Sequence substitutions in a minibinder directed at an archaeal flavin reductase like domain-containing protein

The binder covers a largely helical surface near the N-terminus of the target, an archaeal flavin reductase like domain-containing protein. Aromatic and aliphatic side chains make up much of this surface, with charged residues among them. All structures here are computed, and the effect of each substitution is inferred from prediction, not measured.

Target sequence: MNNNPKQNVIEFLERCVVYANESIHRKTERGEDEKEISRWEAYRDFTAYASEEVSRGELDDWFNSESEEIFSLNSHPEVINIDDMSHSERSRWLSAIISPRPLVLVSTVSNEGNRNLAPMSSVSVVSNSPPLIGMSLSSNREGKPRDTLLNLKETKKATLAILSANTESASMVEKTAMPLPRNESEWSGIEDTKTIPNGLQAPSLAIAAIETTLVESHKLPLDSVAEWVILKVDSIIAPTSTSLEEIEGVSKIGQIANFLLGGHQSNGWSQEINDYQSN

Starting binder sequence: MSRLEKLFEKLLKQLERYFKADGEEQDKVIEEIIDTAEEIVSLMNPEDREFLERKARRMKNRIEKVILKYFLEKGEFIRKDEFYFEEGDEDGD

Here is the predicted structure of the unmutated complex.
């Protein structure tokens, strides 16, 4: 196969014409049905015409990439020095480049029974066997740990709620992210909840929930204010009769930049990958 | 995966075989490709055609994308053969 896409298509169509001509000849010699022979003659004629159309450039729009013109390192790469950036600017760059990120609402409880609910986007499946989720939990600007981390260390349990990508979910994420003026629970503004078998709660609008147990935590290096936690997946809670395919098909809310939420299918592009596509 | 989608995947694999092969193997694969394309066209309704065209348009392989466009358009002409005027400039312009 050569590197000229048009020539490859033209060659293919011309070979189809040759095959069709040979088939027409054989069918005519055998006295096959006249309607069948006429069908092959139409196929040959249209195939020959298509080859001419490609040669004249009439199908060139199909050879062009349908992706938008996107900037790339191909032209003029430049080094951007991240050490000189403010914390805010660095966060904006990293969030814009490493995107989309999944977003979960993390439900925890203190030893005293005080419940907490907070959005987290520094979260990932980091192992399948055993099933482990990694999550980063920052201290606030005053260097104090957030309630999610404190609760998680105390009671070792968290429920991760998965939300679909829509306005109602985005409103809930924003509400749970707001600083509380007097340490009130984020749950106070969430009226419709479900009790999960581990005794924690999830918003009823969640499409699924993951029950987890804290198995490890440690401070991130280089004087980071964040702590890394590893959660073992204990179980998945989904609505009765919900199939895996239904869950796969739902657009989940995620973080696509600082202060910008979206679905993983926001532009509608997707591509299935399987063994015959291996590089 | 519907029967039509499975045939479409089969056609893609056959096209891959064609472009990896040479000479006589290409000629043999041509027959298989034509047979598969005709089966797709025979099962396809207008909504299926639109769906397959959108699927083909999203493909990264430009060679296969153009070939699939041809087969999907050819299917329309084959269905209209009973009223076909191949030399009379009745192509609708």
């Amino acid at each position: 196969m050569n590197n000229n896409p048009k020539q490859n298509v033209i060659e293919f169509l011309e070979r189809c014409v040759v095959y069709a001509n040979e088939s027409i000849h054989r069918k005519t010699e055998r006295g096959e049905d006249e309607k069948e022979i006429s069908r092959w003659e139409a196929y040959r004629d249209f195939t020959a015409y298509a080859s001419e159309e490609v040669s004249r450039g009439e199908l060139d729009d199909w050879f062009n990439s349908e992706s938008e013109e996107i900037f790339s390192l191909n032209s003029h790469p430049e080094v951007i020095n991240i050490d000189d950036m403010s914390h805010s600017e660095r966060s904006r760059w990293l969030s814009a480049i490493i995107s989309p990120r999944p977003l979960v609402l993390v439900s925890t409880v203190s030893n005293e029974g005080n419940r907490n609910l907070a959005p987290m986007s520094s979260v990932s499946v980091v192992s399948n066997s055993p099933p482990l989720i990694g999550m980063s939990l920052s201290s606030n600007r005053e260097g104090k740990p957030r309630d999610t981390l404190l609760n998680l260390k105390e009671t070792k349990k968290a429920t991760l709620a998965i939300l679909s990508a829509n306005t109602e979910s985005a409103s809930m994420v924003e509400k749970t992210a707001m600083p509380l003026p007097r340490n009130e629970s984020e749950w106070s503004g969430i009226e419709d909840t479900k009790t999960i078998p581990n005794g924690l709660q999830a918003p009823s609008l969640a499409i699924a929930a993951i029950e987890t147990t804290l198995v490890e935590s440690h401070k991130l290096p280089l004087d980071s204010v964040a702590e890394w936690v590893i959660l073992k997946v204990d179980s998945i809670i989904a609505p009765t009769s919900t199939s895996l395919e239904e869950i796969e098909g739902v657009s989940k809310i995620g973080q696509i930049a600082n202060f910008l939420l979206g679905g993983h299918q926001s532009n509608g592009w997707s591509q299935e990958i399987n063994d015959y596509q291996s590089n | 995966m519907s029967r039509l989608e499975k045939l479409f995947e089969k056609l893609l694999k056959q096209l891959e075989r064609y472009f990896k092969a040479d000479g006589e193997e290409q000629d043999k694969v041509i027959e298989e490709i034509i047979d598969t394309a005709e089966e797709i066209v025979s099962l396809m309704n207008p909504e299926d055609r639109e769906f397959l065209e959108r699927k083909a348009r999203r493909m990264k392989n430009r060679i296969e994308k153009v070939i699939l466009k041809y087969f999907l358009e050819k299917g329309e002409f084959i269905r209209k053969d009973e009223f076909y005027f191949e030399e009379g400039d009745e192509d609708g312009d």

The 93-residue binder meets the target through its first, second and fourth helices. Each variant is built on and compared with the template, the best design up to that point.

1. I33K replaces a second-helix isoleucine that rests against target F12. The modelled interface is essentially unchanged. The lysine still touches F12 and adds a hydrogen bond to target Y43, but the binder shifts and its I30 loses contact with F12. Gains and losses may cancel, and the template is retained.

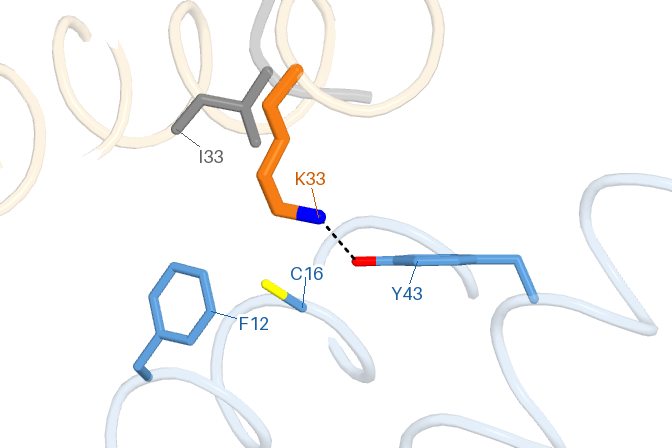
I33K near target F12, C16 and Y43, with the old binder superposed on the new pose; close-ups show the old side chain in gray, the new in orange and target residues in blue. Here and below, any dashes link polar atoms that lie close in one sampled model; the text goes by what most predictions agree on, which may be fewer bonds.

2. G23W puts a large ring on a loop position that only grazes target R15. Predicted stability stays about level, and the substitution is not kept. The tryptophan lies against R15 and hydrogen-bonds to it through the backbone, while binder Q26 loses its packing there, so one contact appears to replace another.

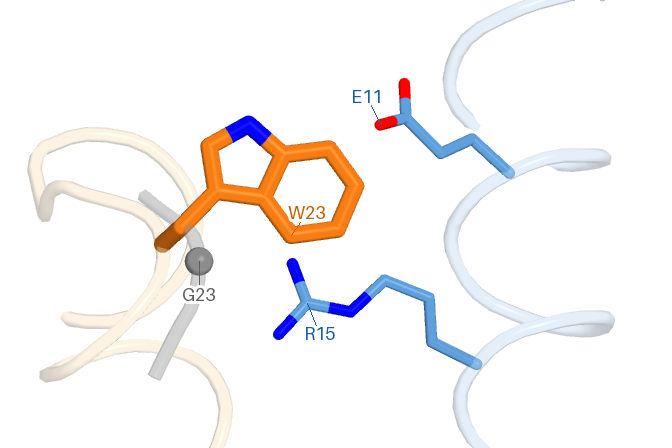
G23W beside target E11 and R15.

3. F71M/F77I exchanges two fourth-helix phenylalanines, of which F71 contacts target F12 and F77 has no persistent partner. The pair is predicted to destabilize the complex and is discarded. No reliable binding pose emerges. Loss of the ring at 71 is a plausible cause, although the two effects cannot be separated.

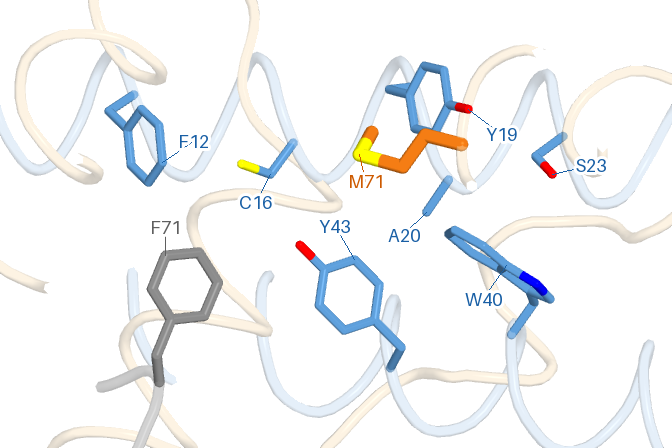
F71M, superposed on the earlier pose, among target F12, C16, Y19, W40 and Y43.

4. R58W/K69W introduces tryptophans at R58, a third-helix residue without stable target contact, and at K69, which lies against target W62 from the fourth helix. The modelled interface deteriorates, leaving the template in place. The binder's placement becomes uncertain, so no new contacts can be assigned. Either ring may be too bulky for its surroundings.

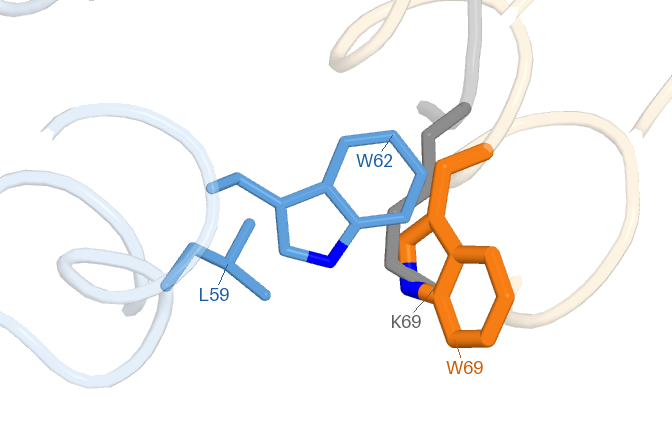
K69W beside target L59 and W62.

5. K69M alone changes the same lysine next to target W62. This substitution is predicted to stabilize the complex, and the variant becomes the template. Methionine keeps the W62 contact, and in a shifted pose binder K65 hydrogen-bonds to the backbone of target W62 and N64. A flexible, uncharged side chain may suit this spot beside the tryptophan, though the shift could also contribute.

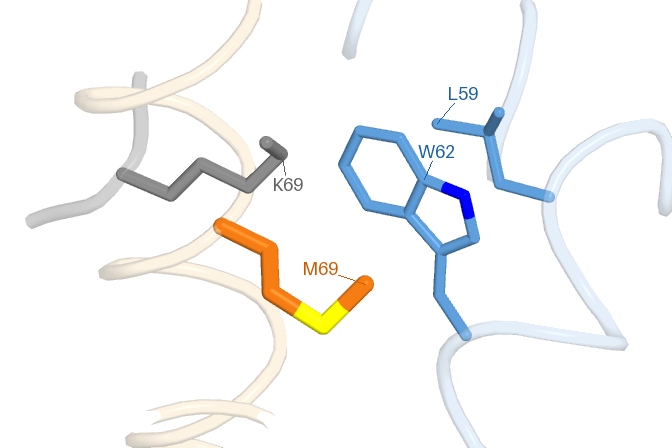
K69M beside target L59 and W62.

6. R58E/K60M alters a third-helix arginine and a nearby loop lysine, neither in regular contact with the target. A large destabilization is predicted, with no dependable pose, and both substitutions are dropped. Direct contacts offer no explanation. The binder loses two positive charges and gains a negative one near an acidic stretch of the target, so repulsion is possible, as is a disturbed binder fold.

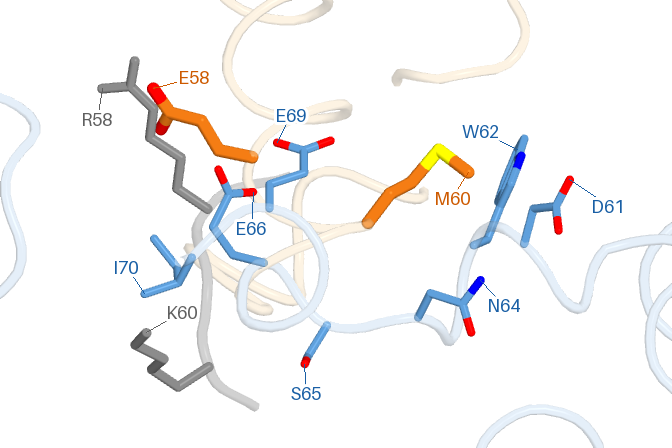
R58E/K60M, superposed on the earlier pose, near target D61, W62, E66 and E69.

7. I63S/I78L changes two isoleucines at opposite ends of the fourth helix. I63 touches target P5, N8 and V9, while I78 touches target Y43 and hydrogen-bonds through its backbone to target R39. The modelled interface improves greatly, making this the new template. The serine hydrogen-bonds to the backbone of P5, and the leucine lies across target Y43 and F46. The binder also shifts, bringing its D27 against target Y19 and its E31 against target W40. A small polar residue at one end and better aromatic coverage at the other could both help, but neither is tested alone.

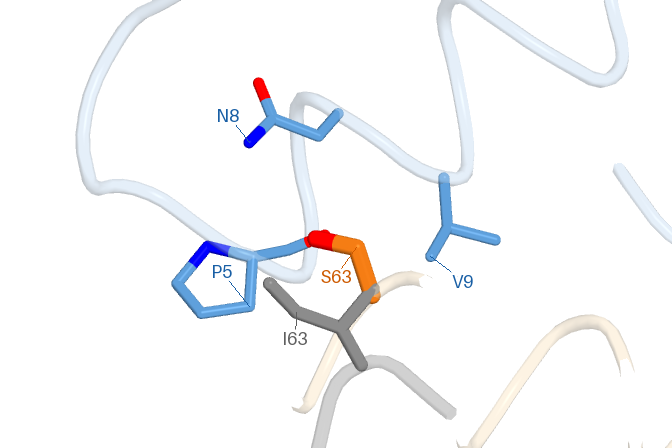
I63S beside target P5, N8 and V9.

8. R57K is a conservative exchange at a third-helix position that brushes target E66. The prediction shows no appreciable change, and the template stands. The lysine makes only a glancing contact with target S67, consistent with a peripheral position.

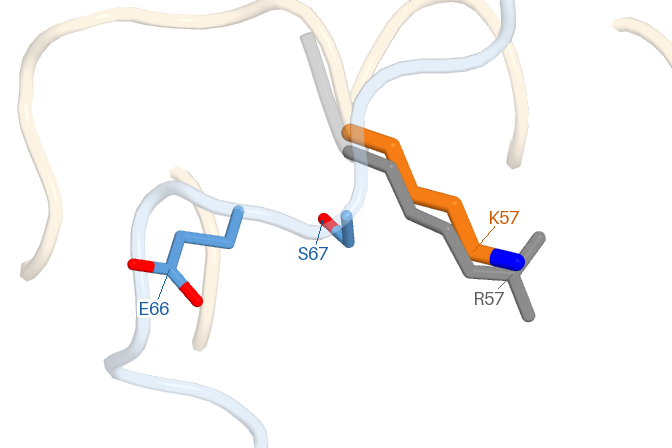
R57K near target E66 and S67.

9. I34Y/F77M replaces I34, which sits against target W40 and Y43 from the second helix, and F77, which now contacts target F46. Together they are predicted to stabilize the complex, and both are carried forward. The tyrosine keeps the isoleucine's partners and reaches target C16 and T47, hydrogen-bonding to the backbone of C16 and to T47. The methionine spans target D45 and F46, and binder D35 and E38 gain hydrogen bonds to Y43. Tyrosine's length and hydroxyl plausibly suit this partly polar recess between target helices, although the methionine may share the credit.

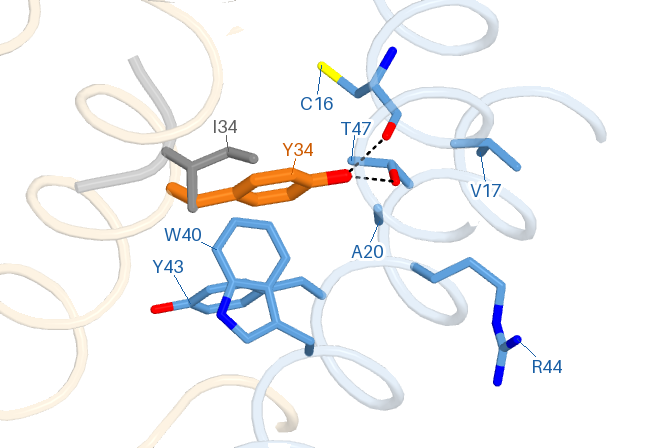
I34Y among target C16, A20, W40, Y43 and T47.

10. F71E places a carboxylate at a position whose ring rests on target F46 in the current template. The modelled interface deteriorates, so phenylalanine stays. The glutamate only skims target F12, the pose moves, and binder D27 and E31 lose contacts with target Y19. A short, charged side chain probably cannot replace the ring among the target's aromatic residues. The earlier result with F71M/F77I also fits a preference for phenylalanine.

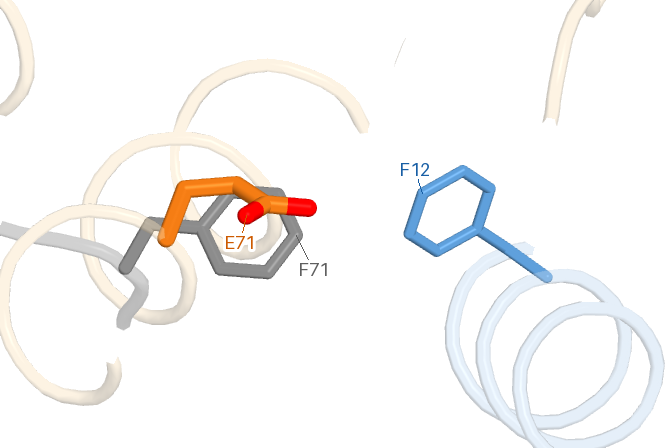
F71E near target F12, with the old binder superposed on the new pose.

11. R57L removes the charge from a residue that has no lasting target contact in this template. The effect on predicted stability is neutral, and the substitution is not adopted. Leucine likewise stays clear of the target. Together with R57K, this suggests that position 57 contributes little.

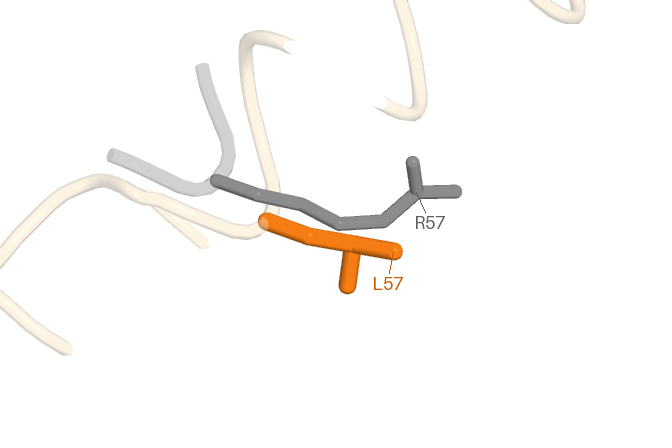
R57L, with no target residue close enough to be drawn.

12. R62K/M69S shortens two fourth-helix side chains: binder R62 touches target P5 and S65, and M69 touches target W62. The modelled interface holds about steady, and the template is unchanged. The lysine retains P5, and the serine still contacts W62. Methionine therefore seems dispensable in this setting, and the earlier gain from K69M may owe more to removing lysine than to adding hydrophobic surface.

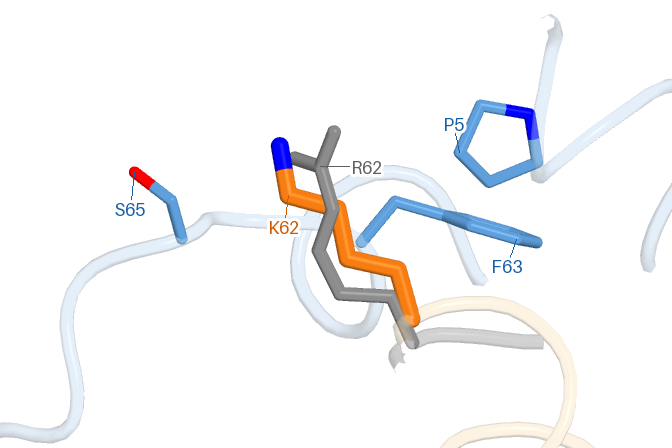
R62K near target P5, F63 and S65.

13. K65P/V66M alters adjacent fourth-helix residues. K65 hydrogen-bonds to the backbone of target W62 and N64, and V66 nestles against target V9, W62 and F63. The complex is predicted to be strongly destabilized, and the pair is rejected. Proline loses those hydrogen bonds and scarcely reaches W62, while methionine keeps the valine's partners and adds target L59. The pose shifts, and binder Y34 loses its hydrogen bond to target C16. Proline, which lacks a backbone amide hydrogen, may distort the helix, or the longer methionine may push it out of position.

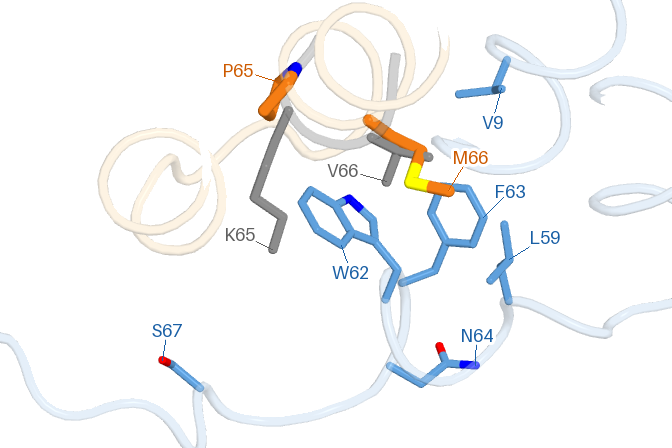
K65P/V66M among target V9, L59, W62, F63 and N64.

14. E38I/K65R replaces E38, which forms a salt bridge with target R39 and a hydrogen bond with target Y43, along with K65, the hydrogen-bond donor to the backbone of target W62 and N64. Predicted stability is about the same, and the template is kept. Arginine bonds to the backbone of target W62 and F63, apparently taking over the lysine's role. The isoleucine makes no consistent contact, and binder Y34 loses its hydrogen bonds to target C16 and T47. These bonds and the E38 salt bridge may be nonessential, or offset by new packing such as binder F71 against Y43.

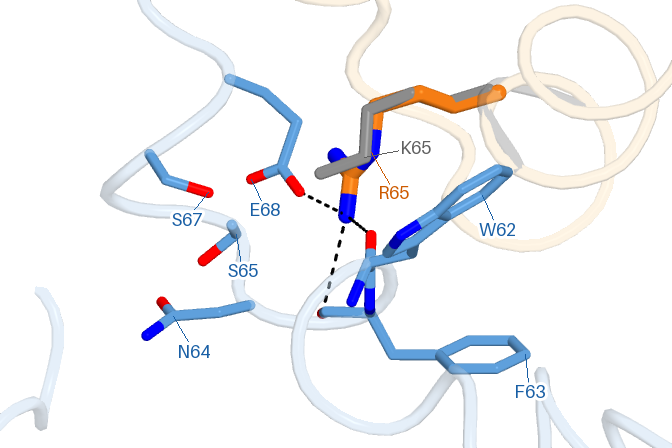
K65R beside target W62, F63 and N64.

The best design overall is variant 9, which carries I34Y/I63S/K69M/F77M/I78L. Its interface is modelled with confidence, and its complex is predicted to be far more stable than the starting one.

Final binder sequence: MSRLEKLFEKLLKQLERYFKADGEEQDKVIEEIYDTAEEIVSLMNPEDREFLERKARRMKNRSEKVILMYFLEKGEMLRKDEFYFEEGDEDGD

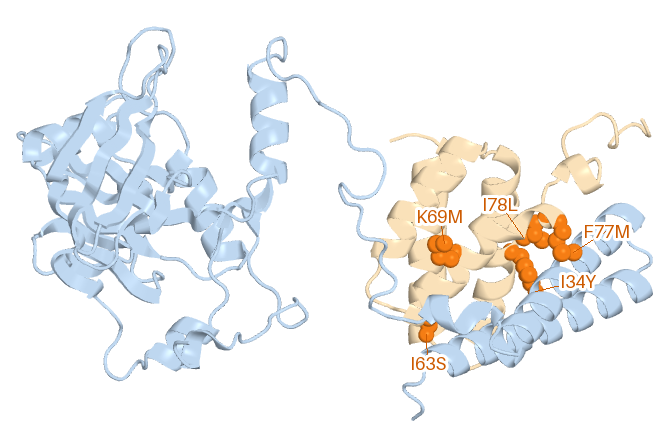
The final complex, with the target in pale blue, the binder in pale orange and side chains that differ from the start as orange spheres.

The predictions favor a binder that covers the target's aromatic residues with hydrophobic side chains. Binder L15, Y18, I33 and I67 surround target F12, V66 and Y70 lie against target W62, and F71, M77 and L78 cover target F46. The most direct evidence supports phenylalanine at 71 and an uncharged residue such as methionine at 69, while several of the other positions are untested. Tyrosine at 34, serine at 63, methionine at 77 and leucine at 78 are favored as members of paired substitutions.

Polar contacts border this core: binder D27 pairs with target R15, and a lysine or arginine at 65 donates hydrogen bonds to the backbone around target W62. Position 57 appears tolerant. The predictions argue against glutamate at 71 and, with the responsible member of each pair unresolved, against K65P/V66M, F71M/F77I, R58W/K69W and R58E/K60M. The last two both replace binder R58, so it is prudent to keep that arginine even though it makes no regular contact with the target.